Reshaping a nanobody against tRNA pseudouridine synthase A

The target is tRNA pseudouridine synthase A from Bacteroidota, an enzyme that converts uridine to pseudouridine in transfer RNA. The site is made mostly of loops and mixes basic, acidic and aromatic side chains.

Target sequence, possibly one domain of the enzyme: MRYFINLSYLGSPFHGWQCQPNAISVQEVLEDALTTVLRAPIKVTGAGRTDTGVHARLMVAHFDAEVPKEIQGNLVYLINQYLNFDVVIHSVVAVKPDAHARFDASWRTYEYHIDAKKNPFSQGLTYYVRDALDLEKMNEAAQLMQTFKDFEAFSKIHTEVKTFFCDIQHAQWVVKEGGYVFTITANRFLRNMVRAIVGTLLDVGTGKITIEAFGEIIKSKKRSNAGLSVPAQGLYLTDIQYPKETYSINGKS

Starting binder, a 119-residue nanobody: QVQLVESGGGLVQAGGSLRLSCAASGSIGIIEEMGWYRQAPGKQRELVATIDSDGTTEYADSVKGRFTISRDNAKNTVYLQMNSLKPEDTAVYYCRHMVEDGGADLSYWGQGTQVTVSS

Here is the predicted structure of the unmutated complex.
């Protein structure tokens, strides 16, 4: 049977989502926990690959297993007993046999968290920016960005890439306690794209570039014209949406 | 522009065999997984078989032991050998290439090829 597993994790202990030789990954830890609890080799496929240090409030993965009836009602608890505090399972849900956590995702949402004041309790969880930021201008630039389709200017990788088209559904800065949060939702993201977008929006917020110049950067399709990528520690994957039929198993739900 | 082209469908008697193939007509990113799916009249599209980049295969229970998926990475082509065909295998068969391109996840679908198994 195929399952979606919903989890959160801190990024700082890991060298990203994806298994790597000689580095601890979230995928490896999750596969080991599932294999131990289910007493069978379990492979997971994540909804995406988060870079080293990027956090997830919600990551989704799929796996195939026969879950023994005696543990079905307690599976999440048993997996969490095996995991340390850096990774937490929220749910395990049966899905359609052909459901794919990565390639069936309709929308992904990221948040980028900025502290405007030093905060010792948010180390490794936010990006501290001491410069004053013009939130209204950053939001105007974010709205302008949503009118574009081609985001080559924010892609880390240009050679061997066949399309740079993304559909940005939402992009907005809001005030939070002691700082700001940027939220962005799109049907897909290019490599390093969110961190490049945030870095360039910060250049708008500090007055280094105008909103018009921000639009010209996107039109230029040149990564070298965009701002520096912001640190991974402020970036959170926060939501992944799937078609409703993903959860419709065997005739009804 | 990427297009997937299926071939090998047609009409066959029960117990017969067909071989489907699907090739990409253009440059695509890194193919993570290839697969065959089918949709019978009035039913949801269902998985038939998949093969990932390391050659690991997965089959629907209804086709295990009768169907074999394979891939030719040099040609970006996926095959489905269908043996011991039954009338319930009648469907439109679609190929899918699941591709990573510049960090973006892309899914390409073929237009479909009709397989009809007469009793």
């Amino acid at each position: 049977m195929r399952y979606f597993i919903n989890l959160s994790y801190l990024g700082s202990p890991f060298h990203g989502w994806q298994c790597q030789p000689n580095a601890i990954s979230v995928q490896e830890v999750l596969e080991d926990a599932l294999t131990t609890v289910l007493r069978a080799p379990i492979k997971v496929t994540g909804a995406g690959r988060t870079d080293t240090g990027v956090h997830a409030r919600l990551m989704v993965a799929h796996f195939d297993a026969e879950v023994p009836k005696e543990i079905q009602g307690n599976l999440v608890y048993l997996i969490n007993q095996y995991l340390n505090f850096d990774v937490v399972i929220h749910s395990v849900v049966a899905v359609k046999p052909d459901a794919h956590a990565r390639f069936d995702a309709s929308w992904r949402t990221y948040e980028y968290h900025i502290d405007a004041k030093k905060n010792p309790f948010s180390q490794g969880l936010t990006y501290y920016v001491r410069d004053a930021l013009d939130l209204e201008k950053m939001n105007e630039a974010a709205q302008l960005m949503q009118t574009f389709k081609d985001f080559e200017a924010f892609s880390k990788i240009h050679t061997e890439v066949k399309t740079f088209f993304c559909d940005i559904q939402h992009a907005q800065w809001v005030v939070k306690e002691g700082g700001y949060v940027f939220t962005i939702t799109a049907n897909r993201f290019l490599r390093n794209m969110v961190r490049a977008i945030v870095g360039t929006l910060l250049d708008v917020g500090t007055g280094k570039i105008t909103i018009e110049a921000f639009g010209e950067i996107i039109k230029s399709k040149k990564r070298s014209n965009a701002g520096l990528s912001v640190p991974a520690q402020g970036l959170y994957l926060t939501d992944i949406q799937y078609p409703k039929e993903t959860y419709s198993i065997n005739g009804k739900s | 522009q990427v297009q997937l082209v299926e071939s090998g469908g047609g009409l066959v008697q029960a117990g017969g065999s067909l071989r489907l193939s699907c090739a990409a007509s253009g440059s695509i990113g890194i193919i993570e997984e290839m697969g065959w799916y089918r949709q019978a009249p009035g039913k949801q599209r269902e998985l038939v078989a998949t093969i990932d980049s390391d050659g690991t295969t997965e089959y629907a229970d209804s086709v295990k032991g009768r169907f074999t998926i394979s891939r030719d990475n040099a040609k970006n082509t996926v095959y489905l050998q269908m043996n011991s065909l039954k009338p319930e295998d009648t469907a439109v068969y679609y190929c899918r290439h699941m591709v990573e391109d510049g960090g973006a996840d892309l899914s390409y679908w073929g237009q479909g090829t009709q397989v009809t198994v007469s009793s």

Residues are numbered sequentially along each chain, not by an antibody scheme. All structures and outcomes here are computed, not measured, so real binding may differ.

The starting nanobody makes most of its contacts through its third binding loop, CDR3, which meets target residues including Arg102, Phe103, Lys162, Arg188 and Arg191. Every mutation is in the binder, and each mutant is compared with the baseline, the best design up to that point.

Problem: What does aspartate 105 to threonine do to binding?

Solution: Decline, the model predicts. The binder's Asp105, in CDR3, forms salt bridges with target Arg102 and Arg108 and rests against target Phe103. The mutant has no reliable pose. Threonine probably gives up the charge pairing without offering enough surface in return.

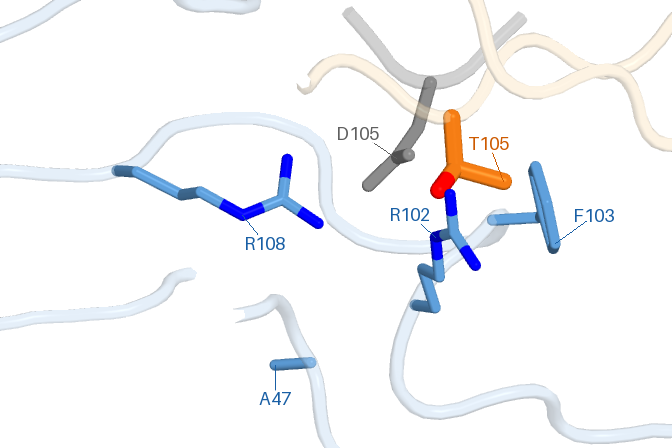
Aspartate 105 to threonine, overlaid on the baseline pose near target Arg102, Phe103 and Arg108, with the old side chain gray, the new one orange and target residues blue. Each close-up shows one of several predicted models, with close polar atoms joined by dashes; the text counts only contacts that most of the models share.

Problem: How do glutamate 33 to isoleucine and alanine 104 to glycine affect the bound state?

Solution: It is predicted to be destabilised. The binder's Glu33, in CDR1, only grazes target His100, while its Ala104, in CDR3, lies against target Arg188. One mutation removes a charge and the other a methyl group. The model cannot place the mutant with confidence, and the two effects cannot be separated.

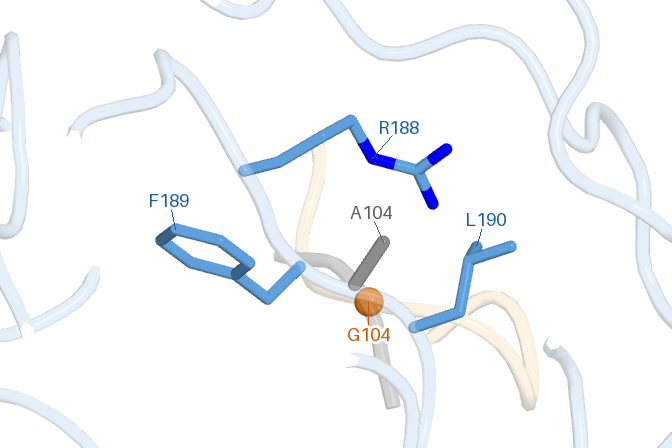
Alanine 104 to glycine, with target Arg188, Phe189 and Leu190.

Problem: Would aspartate 101 to glutamine with glycine 103 to tyrosine be a gain or a loss?

Solution: A predicted loss. In CDR3, Asp101 sits against target Val161 and Lys162 and hydrogen bonds to the backbone of target Lys162 and Thr163. The binder's Gly103 brushes target Phe189, Leu190 and Arg191. No clear pose emerges. Glutamine may misplace those bonds, or the tyrosine ring may crowd the loop.

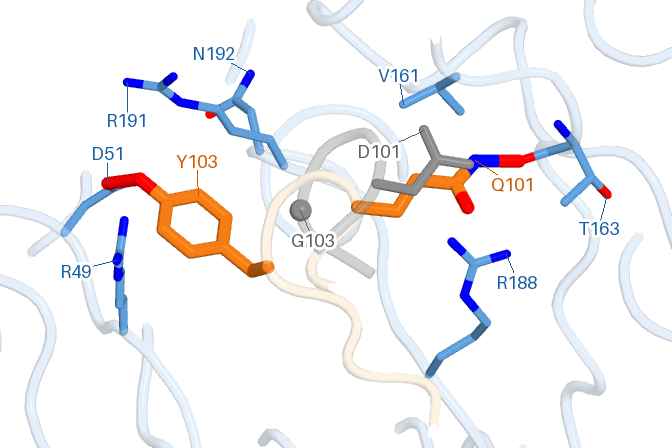
Aspartate 101 to glutamine and glycine 103 to tyrosine, with target Val161, Thr163, Arg188 and Arg191.

Problem: In brief, what follows for binding from alanine 104 to isoleucine?

Solution: A computed decline. The alanine touches target Arg188, but with isoleucine the binder's placement becomes uncertain. Since this is the only mutation, it suggests that a bulky, branched side chain fits poorly here.

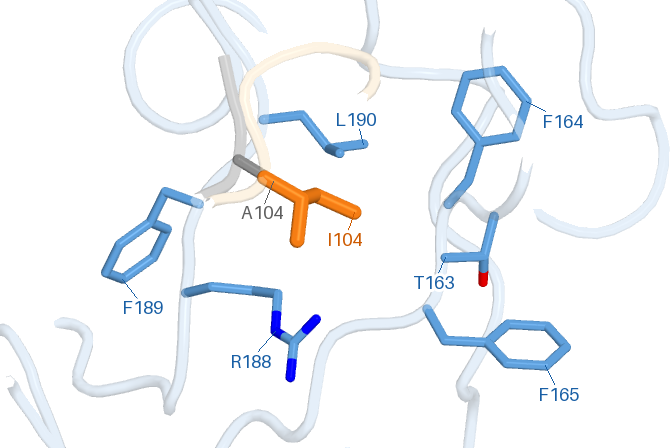
Alanine 104 to isoleucine, with target Thr163, Arg188, Phe189 and Leu190.

Problem: What do glycine 29 to serine and leucine 106 to isoleucine do to the bound state?

Solution: The model expects it to be destabilised. The binder's Gly29, in CDR1, scarcely reaches target Lys162, and its Leu106, in CDR3, leans on target Arg188. The mutant lacks a dependable pose. Serine restricts the backbone more than glycine, and isoleucine branches closer to it than leucine, so either could upset a loop.

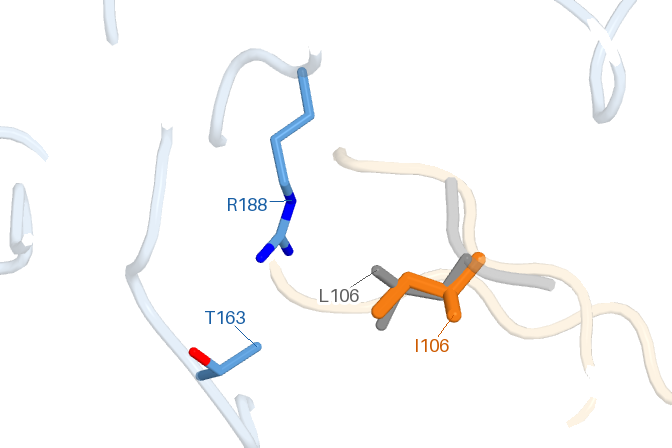
Leucine 106 to isoleucine, with target Thr163 and Arg188.

Problem: Is alanine 104 to glycine with leucine 106 to phenylalanine a gain or a loss?

Solution: A large predicted gain, and this mutant becomes the baseline. Both old side chains rest on target Arg188. Phe106 keeps that contact, while Gly104 forms a backbone-to-backbone hydrogen bond with target Phe189. Elsewhere, the binder's Gln44 meets target Asn250, its Ser107 meets target Phe103, and its Arg96 bonds to the backbone of target Asp98.

Glycine plausibly lets the backbones approach, and an aromatic ring suits arginine's flat, charged end. Yet the same glycine loses ground when paired with isoleucine 33, so the credit belongs to the combination.

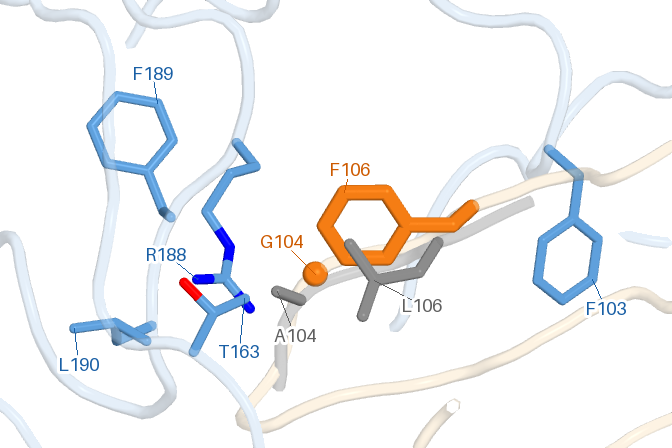
Alanine 104 to glycine and leucine 106 to phenylalanine, with target Phe103, Arg188 and Phe189.

Problem: What do isoleucine 30 to aspartate and glycine 104 to proline mean for binding?

Solution: A steep predicted decline. The binder's Ile30, in CDR1, has no lasting target contact, whereas its Gly104 bonds to the backbone of target Phe189. The mutant finds no convincing pose. Proline stiffens the chain and has no amide hydrogen to donate, making it a likely cause, though the aspartate may contribute.

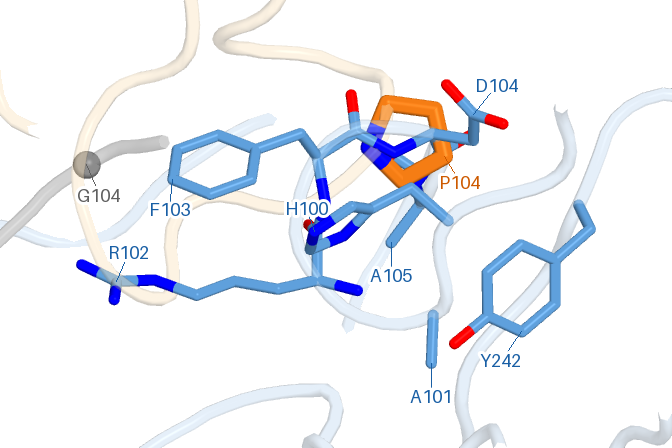
Glycine 104 to proline, overlaid on the baseline pose, with target His100, Arg102, Phe103 and Asp104.

Problem: How does the bound state respond to glycine 103 to phenylalanine and glycine 104 to glutamine?

Solution: It is strongly destabilised in the model. These glycines run along target Phe189 to Arg191, the first touching lightly and the second bonding through its backbone. With both replaced, the pose is unresolved. The loop may need their small size or their flexibility.

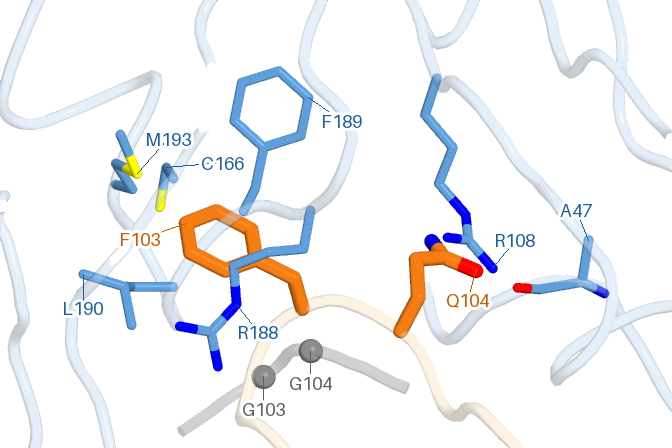
Glycine 103 to phenylalanine and glycine 104 to glutamine, overlaid on the baseline pose, with target Arg188, Phe189 and Leu190.

Problem: Do glutamate 33 to isoleucine, threonine 57 to isoleucine and aspartate 105 to tyrosine add up to a gain or a loss?

Solution: A predicted gain, and all three carry forward. Tyr105 gives up the aspartate's salt bridges but lies against target Arg102, Phe103, Arg108 and Arg188. The binder's Ile33 touches target Phe103, where the glutamate has no stable contact in the baseline. Position 57, in CDR2, makes no steady contact either way.

The binder's Glu100 also trades target Arg191 for target Arg102 and Arg188, its Gln44 loses a backbone bond to target Ser248, and its Asp101 leaves target Val161. A broad ring may compensate for lost charge as threonine could not, but no mutation here is tested alone.

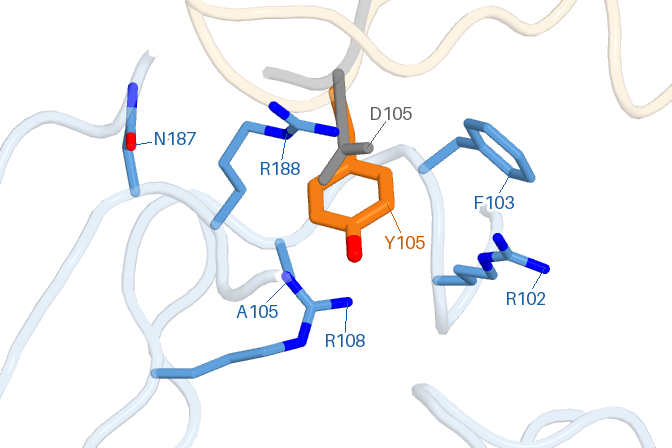
Aspartate 105 to tyrosine, with the old binder overlaid on the new pose, beside target Arg102, Phe103, Arg108 and Arg188.

Problem: Briefly, how does binding fare with isoleucine 28 to valine, arginine 96 to lysine and glycine 103 to alanine?

Solution: A sharp decline is predicted. The binder's Arg96, at the base of CDR3, forms a salt bridge with target Asp104 and bonds to the backbone of target Asp98. Its Ile28, in CDR1, skims target Lys162, and its Gly103 makes a backbone hydrogen bond to target Asn187. No trustworthy pose remains. Lysine keeps the charge but may not bridge both partners, and alanine may constrain the loop.

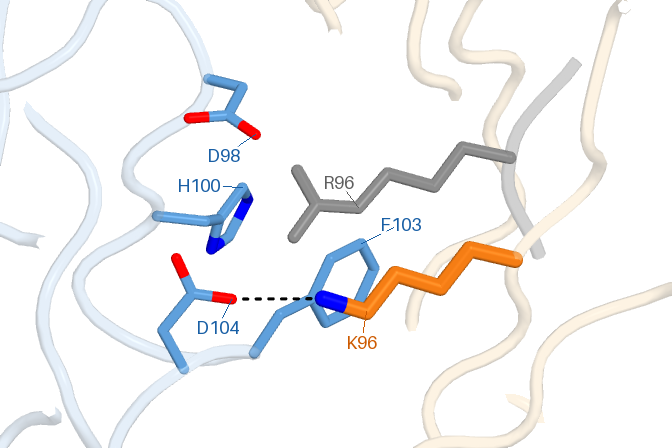
Arginine 96 to lysine, with target Asp98, His100, Phe103 and Asp104.

Problem: How would you characterise the effect of aspartate 52 to serine on the bound state?

Solution: It is predicted to be stabilised, making this the new baseline. Neither residue at this CDR2 position holds a target contact, yet the pose shifts. The binder's Glu32 gains a salt bridge with target Arg49, and its Gln44 regains the bond to target Ser248. Its Glu100 returns to target Arg191 from target Arg102 and Arg188, while its Ile33 eases off target Phe103. The effect appears indirect, and the contacts do not reveal how serine causes it.

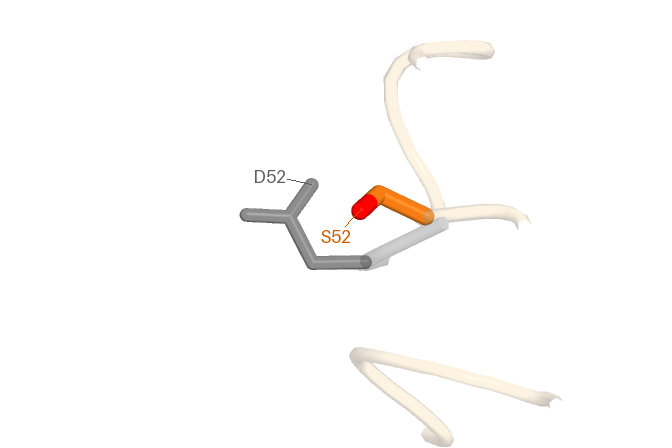
Aspartate 52 to serine, with no target residue close enough to be drawn.

Problem: Would isoleucine 28 to glycine, glycine 102 to threonine and tyrosine 105 to histidine bring a gain or a loss?

Solution: A heavy predicted loss. The binder's Gly102 pairs its backbone with that of target Arg191, its Tyr105 covers target Arg102 and Phe103, and its Ile28 just reaches target Lys162. The mutant cannot be positioned reliably. Threonine could distort the backbone pairing and histidine offers a smaller ring, but each mutation's share is unknown.

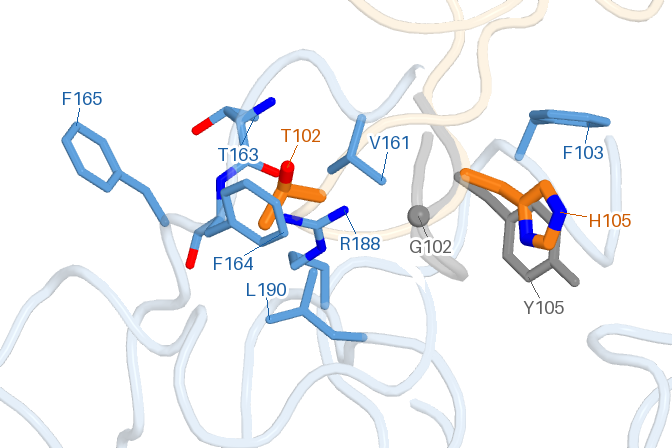
Tyrosine 105 to histidine and glycine 102 to threonine, overlaid on the baseline pose, with target Phe103, Val161, Thr163 and Arg188.

Problem: In short, what is the binding consequence of isoleucine 33 to leucine, glycine 104 to alanine and phenylalanine 106 to valine?

Solution: A large computed decline. The binder's Ile33 only brushes target His100 and Phe103, but Gly104 and Phe106 hold target Phe189 and Arg188. The pose becomes uncertain. Restoring the methyl group and removing the ring dismantles the pair introduced earlier, which is the likeliest explanation.

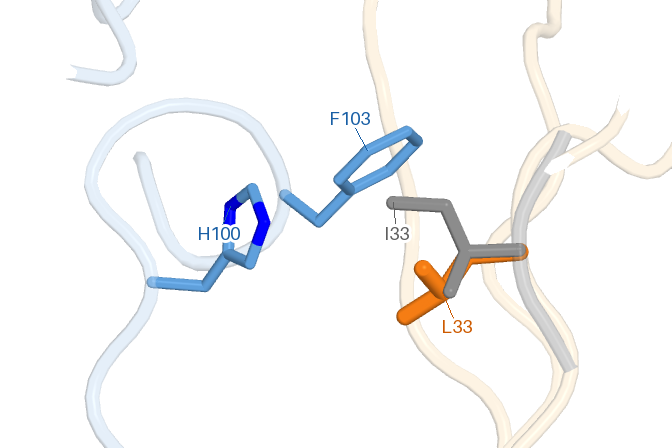
Isoleucine 33 to leucine, overlaid on the baseline pose, with target His100 and Phe103.

Problem: What happens to the bound state with glycine 102 to proline and tyrosine 105 to aspartate?

Solution: It is expected to be greatly destabilised, and no firm pose is found. Proline may disrupt the backbone bond to target Arg191, while aspartate removes the ring lying on target Arg102 and Phe103. Earlier baselines accommodate Asp105, which casts suspicion on the proline without isolating it.

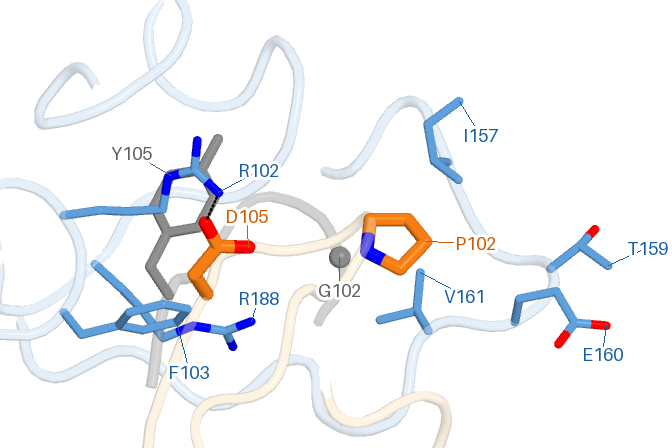
Glycine 102 to proline and tyrosine 105 to aspartate, with target Arg102, Phe103, Val161 and Arg188.

Problem: Is arginine 96 to tyrosine with methionine 98 to leucine a gain or a loss?

Solution: A major predicted loss. The binder's Arg96 links target Asp98 and Asp104, and its Met98, also in CDR3, nestles against target His100 and Phe103. The model settles on no clear pose. Tyrosine cannot form the salt bridge, and leucine may fit less readily than flexible methionine.

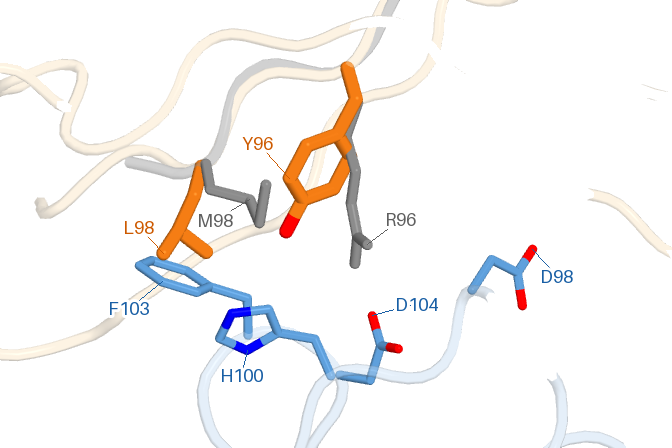
Arginine 96 to tyrosine and methionine 98 to leucine, overlaid on the baseline pose, with target Asp98, His100, Phe103 and Asp104.

Problem: What does glycine 103 to aspartate do to binding?

Solution: Decline, by the model's estimate. The glycine barely meets target Phe189 and Arg191, whereas the aspartate rests on that arginine and forms a salt bridge. The binder's Glu100 also gains a salt bridge with target Arg49, and its Trp109 touches target Asp98. However, its Gly102 loses the backbone bond to target Arg191. The new contacts apparently do not repay the disturbance to the loop.

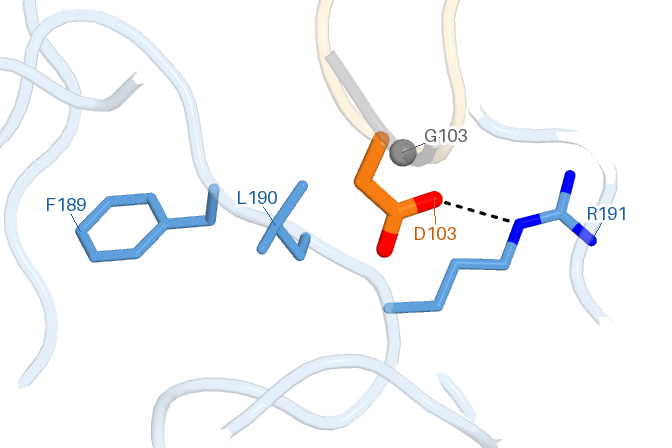
Glycine 103 to aspartate, with target Phe189, Leu190 and Arg191.

Problem: How do isoleucine 30 to leucine, arginine 96 to isoleucine and glycine 103 to glutamine affect the bound state?

Solution: It is severely destabilised in the prediction, with no dependable pose. The binder's Ile30 has no regular contact to lose. Isoleucine at 96, however, cannot reproduce arginine's bonds to target Asp98 and Asp104, and glutamine adds bulk beside target Phe189 and Arg191. Either could account for the result.

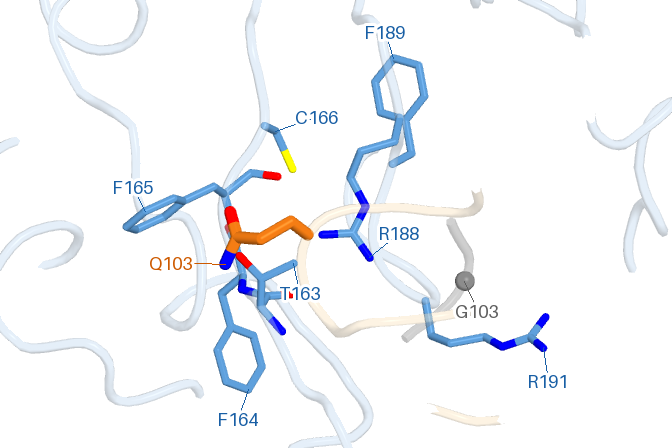
Glycine 103 to glutamine, overlaid on the baseline pose, with target Arg188, Phe189 and Arg191.

The best design overall is the mutant that adds Ser52 to Ile33, Ile57, Gly104, Tyr105 and Phe106. It is predicted to bind far better than the start, with a confidently modelled interface.

Final sequence: QVQLVESGGGLVQAGGSLRLSCAASGSIGIIEIMGWYRQAPGKQRELVATISSDGTIEYADSVKGRFTISRDNAKNTVYLQMNSLKPEDTAVYYCRHMVEDGGGYFSYWGQGTQVTVSS

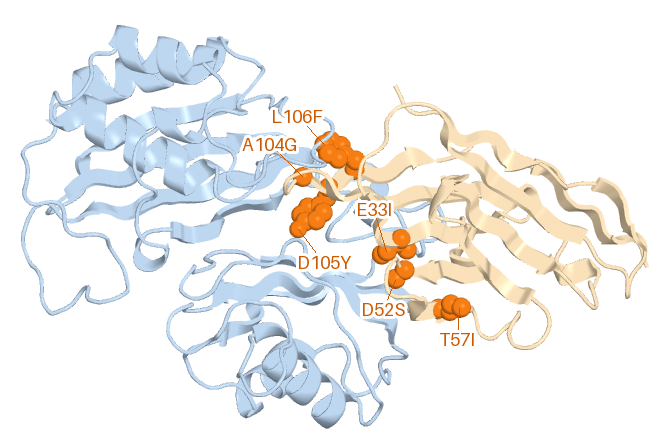
The final complex, with the target pale blue, the binder pale orange and side chains that differ from the start as orange spheres.

Against this target, the predictions favor a CDR3 that brings its backbone close. Glycines at binder positions 102 to 104 lie along target Phe189 to Arg191, with the outer two making backbone hydrogen bonds. Aromatic residues follow, Tyr105 against target Arg102 and Phe103, and Phe106 against target Arg188, although both arrive alongside other mutations.

The favored design also keeps Arg96 for target Asp98 and Asp104, Met98 for target His100 and Phe103, and Asp101 for the backbone of target Lys162 and Thr163. Its Glu32 pairs with target Arg49 and Arg102, and its Glu100 with target Arg191. In the framework, Tyr37 and Arg45 meet target Asp98, and Gln44 reaches target Ser248 and Asn250. Away from direct contact, serine is preferred to aspartate at binder position 52.

The predictions discourage bulk or proline in the glycine run, replacing Arg96, and adding a salt bridge at the expense of the loop's backbone pairing.